Biochemist: The target is aspartate 1-decarboxylase: MPVLLRAKAHGLVVTGKNLHYEGSLTLGRDIIEAAGFYPLEKVEVYNVTNGARFTTYVIPGRPGEVVLNGAAARLGEVGDVIIVAAYECVANPASHIATIAIFEGNKLKEVRKISLSDMY

The starting nanobody, numbered sequentially along its chain, is: QVQLVESGGALVQPGGSLRLSCAASGFTFKFVAERWYRQAPGKEREWVAGIIPTSDSTSYEDSVEGRFTISRDDARNTVYLQMNSLKPEDTAVYYCTKLRLINGGEDVEEYWGQGTQVTVSS

Here is the predicted structure of the unmutated complex.
Amino acid sequence: MPVLLRAKAHGLVVTGKNLHYEGSLTLGRDIIEAAGFYPLEKVEVYNVTNGARFTTYVIPGRPGEVVLNGAAARLGEVGDVIIVAAYECVANPASHIATIAIFEGNKLKEVRKISLSDMY
Amino acid sequence: QVQLVESGGALVQPGGSLRLSCAASGFTFKFVAERWYRQAPGKEREWVAGIIPTSDSTSYEDSVEGRFTISRDDARNTVYLQMNSLKPEDTAVYYCTKLRLINGGEDVEEYWGQGTQVTVSS
């Protein structure tokens, strides 16, 4: 079974860092809901500003929050732009639909649904 | 083309105050983040303060919180850093940076000023 993109959030701006907390990515509940993430979900984080990439899990926060916790705090600064992506094993790629959420100022601007047929 | 020009750096005594300015020109888009960095001689550049233009949310590095204030004037396309209770440890070149989203948030462009020198000594 291939591992395919399930959900991706673009244009998130880091709002805080907490080095003295367990490693995680805090995302506002509004961001989690809009992007289709789940609390405790494993995510890949791509720091567009500095090029860092790391794996962590999502915890819910206050609306608009994007906080790098623990070791993740060493991989970015407040004001950095990140992409957050979740993947899943897919038994039927032909029917798979991924969600792309596009943010501006940590507010949802647009949601796209994409399928394999959109790639052809 | 985008230009960021910092000003206001000076020599001040400990306990003094300065206000740095960063004037931006040459753009028709909006920035998603505006920040101040500093670099002391022989040290790595460090983040000092940031503001998110859409919410006016501000944040500060621990050692400057309570002493420094970042603010914006949209009409003048200028971001400020008010620095109070200055200490010798604040001596550095201060840089303004601003970020814009490109490619639908898949990438960014980061713009930097030339820096302005702040020196705190008696």

Structural biologist: All the structures, and every gain, loss or neutral effect, are computational estimates rather than measurements.

Biochemist: Does the binder lose affinity with E to L at position 106 and D to L at position 107?

Structural biologist: Yes, predicted affinity falls sharply. In CDR3, E106 forms a salt bridge with target K8 and rests against H10, while binder D107 only grazes target V48. The variant has no reliable binding pose. Losing the charge pair may be responsible, but the substitutions aren't separated.

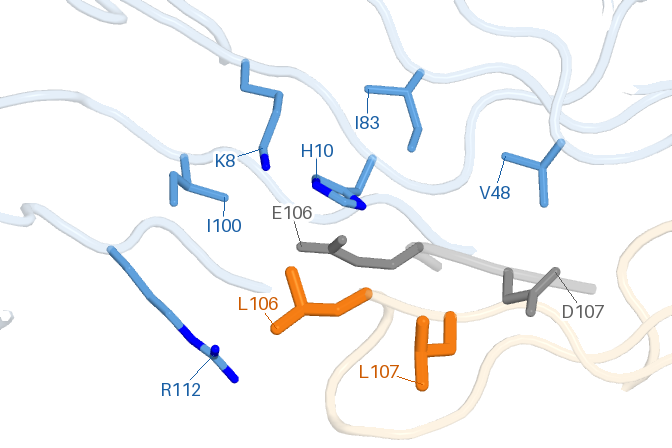
E to L at position 106 and D to L at position 107 near target K8, H10 and V48, with old side chains gray, new ones orange and target residues blue. Dashes in these pictures mark polar contacts in a single prediction; the text follows the consensus of the predictions, so the two can differ.

Biochemist: What does R to M at position 35 do to the strength of the complex?

Structural biologist: It greatly weakens the modelled complex, leaving the pose uncertain. R35 in CDR1 pairs with target D80, hydrogen-bonds to the target's V78 backbone and lies against its G79. Methionine offers length, but neither charge nor a hydrogen-bond donor.

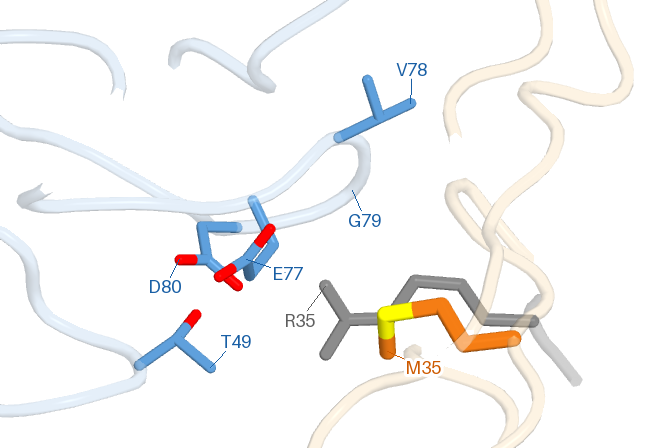
R to M at position 35, near target V78, G79 and D80.

Biochemist: Is V to D at position 32 tolerated without loss of affinity?

Structural biologist: No, a large loss is predicted, with no dependable pose. V32 in CDR1 touches target V13, and pressing a carboxylate against that nonpolar side chain is probably costly.

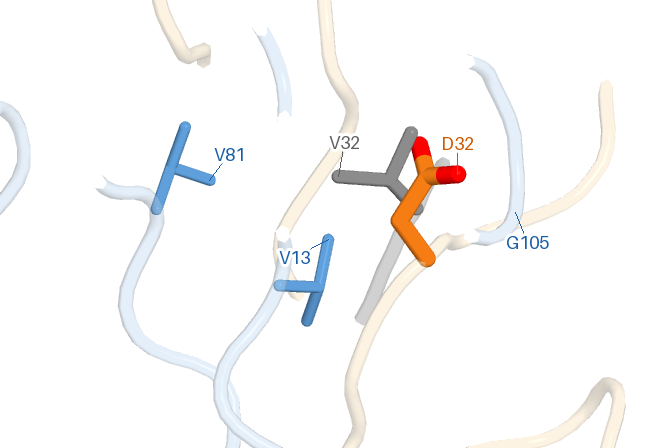
V to D at position 32, near target V13.

Biochemist: What is the expected affinity change for L to E at position 101 with G to I at position 105?

Structural biologist: A large decrease, and the binder can't be placed confidently. L101 in CDR3 sits against target G11 and V81, while binder G105 just skims the surface. Either buried charge or added bulk could be responsible.

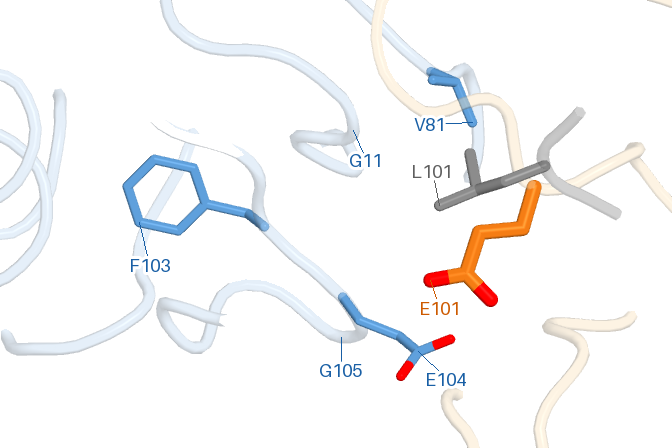
L to E at position 101, overlaid on the baseline pose near target G11 and V81.

Biochemist: Should I expect A to V at position 33 with S to T at position 55 to boost binding?

Structural biologist: Yes, a large boost is predicted, and this becomes the baseline. V33 keeps alanine's contact with target G79 and also reaches V13, plausibly filling a gap. T55 in CDR2 meets target K107, where serine had no steady partner. Elsewhere, binder Y37 gains a hydrogen bond to target E77 and binder I52 reaches target G105, while the binder's V32, W47 and T54 lose contacts. This round alone can't divide the credit.

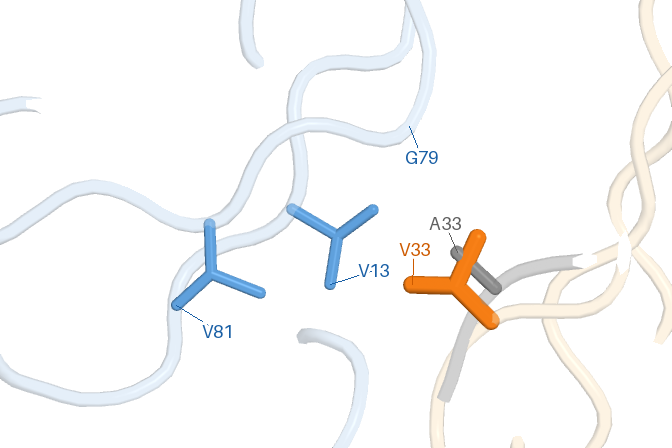
A to V at position 33, near target V13, G79 and V81.

Biochemist: If we introduce V to I at position 33 and R to Q at position 35, should the binder improve?

Structural biologist: No, expect a steep decline. I33 keeps valine's partners, but the shorter, neutral Q35 loses the bonds to target D80 and the V78 backbone. Binder Y37 also releases target E77. That points toward position 35, without clearing isoleucine.

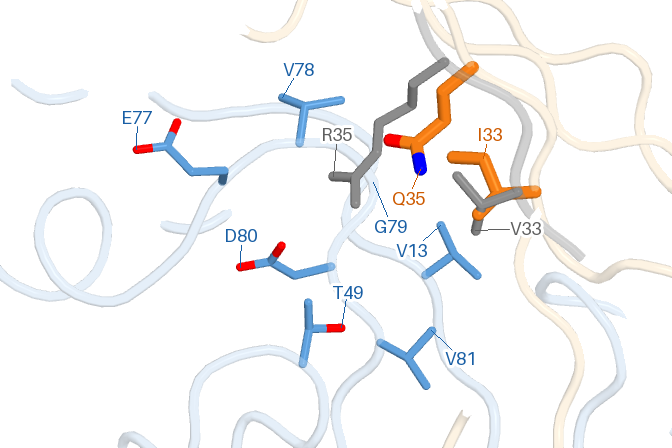
V to I at position 33 and R to Q at position 35, near target V13, G79 and D80.

Biochemist: Does the variant with R to F at position 35 and D to Y at position 107 lose affinity?

Structural biologist: Yes, heavily in the prediction, and no convincing pose emerges. Binder D107 has little contact to lose, so I suspect the phenylalanine, which cannot replace arginine's salt bridge to target D80.

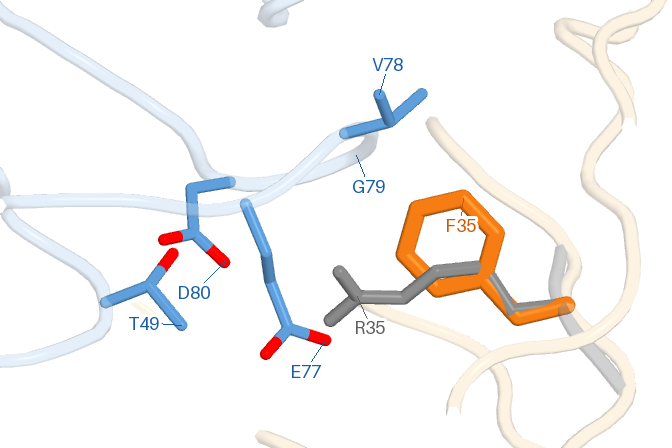
R to F at position 35, overlaid on the baseline pose near target V78, G79 and D80.

Biochemist: What do E to Y at position 106 and V to F at position 108 do to the complex's strength?

Structural biologist: They are predicted to weaken it greatly. Y106 touches target K8, H10 and I83, but trades the K8 salt bridge for a hydrogen bond and loses the one to H10. Binder F108 keeps target V48 while exchanging V81 for T49. Aromatic bulk apparently doesn't make up for the original charge and fit.

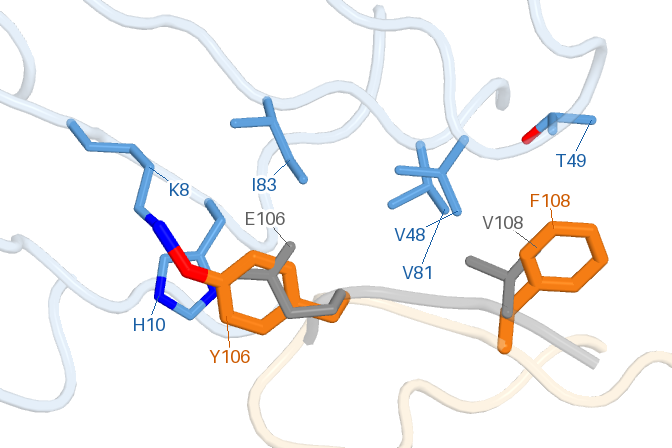
E to Y at position 106 and V to F at position 108, near target K8, H10, V48 and T49.

Biochemist: Is L to M at position 101 tolerated?

Structural biologist: Yes, with computed affinity about unchanged, so the baseline keeps leucine. Contact shifts from target V81 to G11. Methionine is similarly sized and nonpolar, which may explain the even trade.

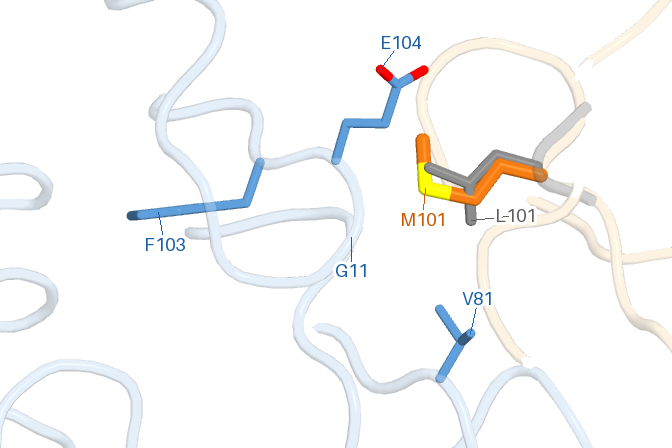
L to M at position 101, near target G11 and V81.

Biochemist: What affinity change is expected for V to Q at position 32 with R to M at position 35?

Structural biologist: A large decrease, with no trustworthy pose. Binder V32 now only brushes the target, and M35 was already damaging alone, so losing arginine's polar bonds could be explanation enough.

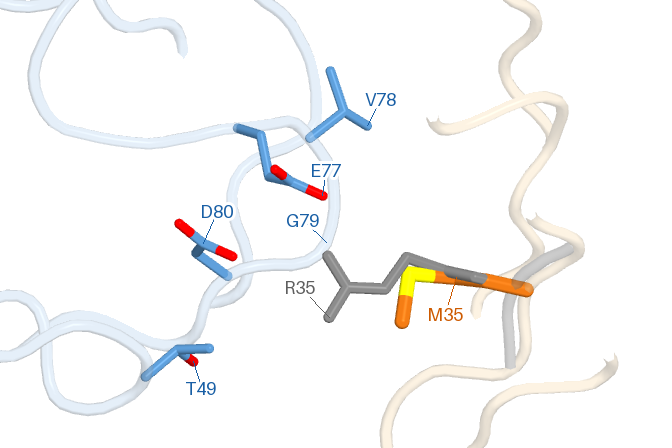
R to M at position 35, overlaid on the baseline pose near target V78, G79 and D80.

Biochemist: Should I expect G to L at position 105 to boost binding?

Structural biologist: No, expect a marked decline. Binder G105 lightly touches target H10, G11 and I83. Leucine instead settles against target I102, while binder T54 loses its packing against target E104. These contacts hardly explain so large a drop; perhaps the loop needs glycine's backbone freedom.

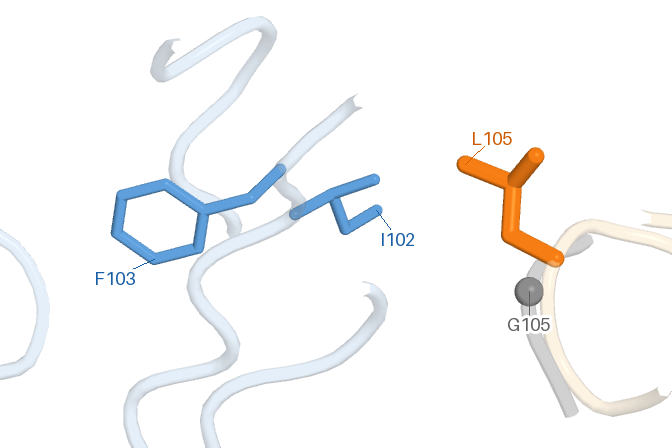
G to L at position 105, near target I102 and F103.

Biochemist: If we introduce G to F at position 105 and V to L at position 108, should we expect improvement?

Structural biologist: No, predicted binding is far worse, and the pose is unresolved. Phenylalanine may distort the loop, or leucine may fit poorly where valine nestles against target V48 and V81.

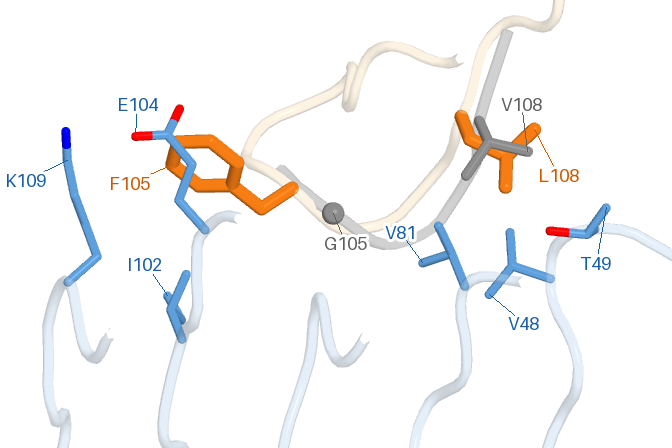
G to F at position 105 and V to L at position 108, near target V48, V81 and I102.

Biochemist: Does T to G at position 54 with E to L at position 106 cost affinity?

Structural biologist: Yes, the computed loss is large, with no reliable pose. T54 hydrogen-bonds to the target backbone at E104 and G105, while binder E106 bonds with target K8 and H10. Both substitutions remove the polar groups involved, so either could matter.

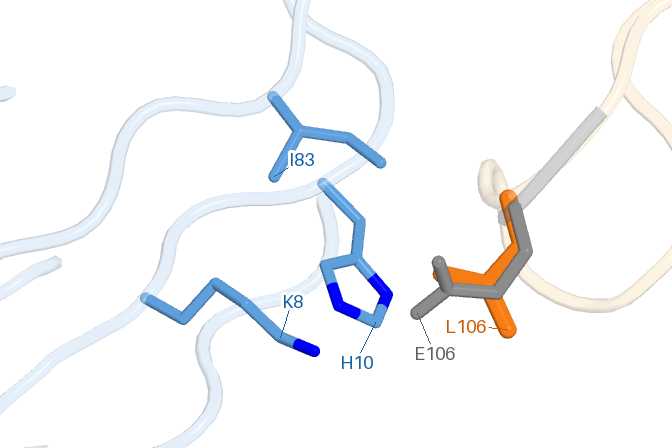
E to L at position 106, near target K8, H10 and I83.

Biochemist: What does D to G at position 107 do to the strength of the complex?

Structural biologist: It strengthens the modelled complex and joins the baseline. Both residues merely graze target V48, although framework W47 regains contact with target E77. Local contacts don't explain the gain; glycine may relax CDR3 or remove an unhelpful charge.

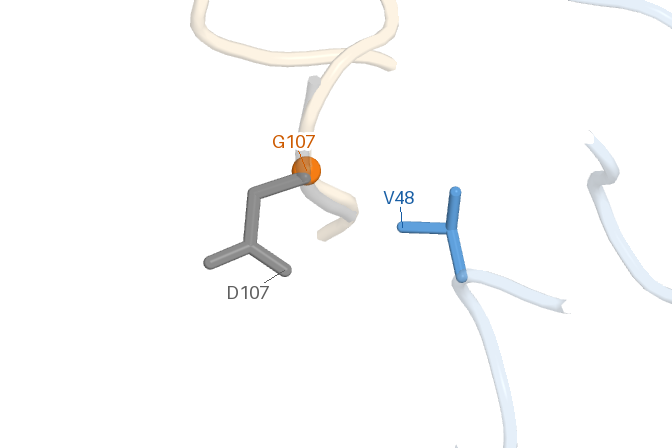
D to G at position 107, near target V48.

Biochemist: Is V to A at position 33 tolerated without loss of affinity?

Structural biologist: No, predicted affinity drops sharply, so valine stays. Alanine keeps target G79 but no longer reaches V13. Binder V32 picks up that contact, yet the binder's I52 and L99 lose target G105 and V81, respectively. With T55 unchanged, this round isolates valine's contribution.

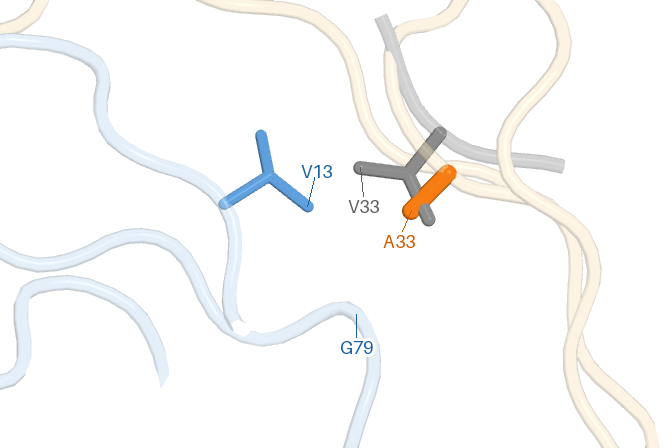
V to A at position 33, near target V13 and G79.

Biochemist: Which design is best overall?

Structural biologist: The one with A to V at position 33, S to T at position 55 and D to G at position 107. Its interface is confidently modelled, and it is predicted to be far better than the start: QVQLVESGGALVQPGGSLRLSCAASGFTFKFVVERWYRQAPGKEREWVAGIIPTTDSTSYEDSVEGRFTISRDDARNTVYLQMNSLKPEDTAVYYCTKLRLINGGEGVEEYWGQGTQVTVSS

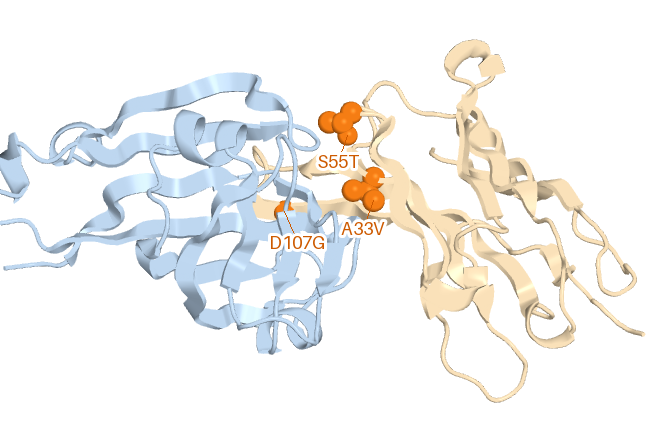
The final complex, with the target pale blue, the binder pale orange and side chains that differ from the start as orange spheres.

Biochemist: What does this target want from a binder?

Structural biologist: The predictions favor two charged anchors: binder R35 against target D80 and the V78 backbone, and binder E106 against target K8 and H10, though position 106 is never changed alone. They also favor modest nonpolar side chains: valine at 33 against target V13 and G79, leucine or methionine at 101 by target G11 and V81, and probably valine at 108 against target V48 and V81. Glycine suits binder positions 105 and 107. They argue against neutralizing the anchors, shrinking position 33, enlarging position 105, or putting an acid at position 32 and possibly 101.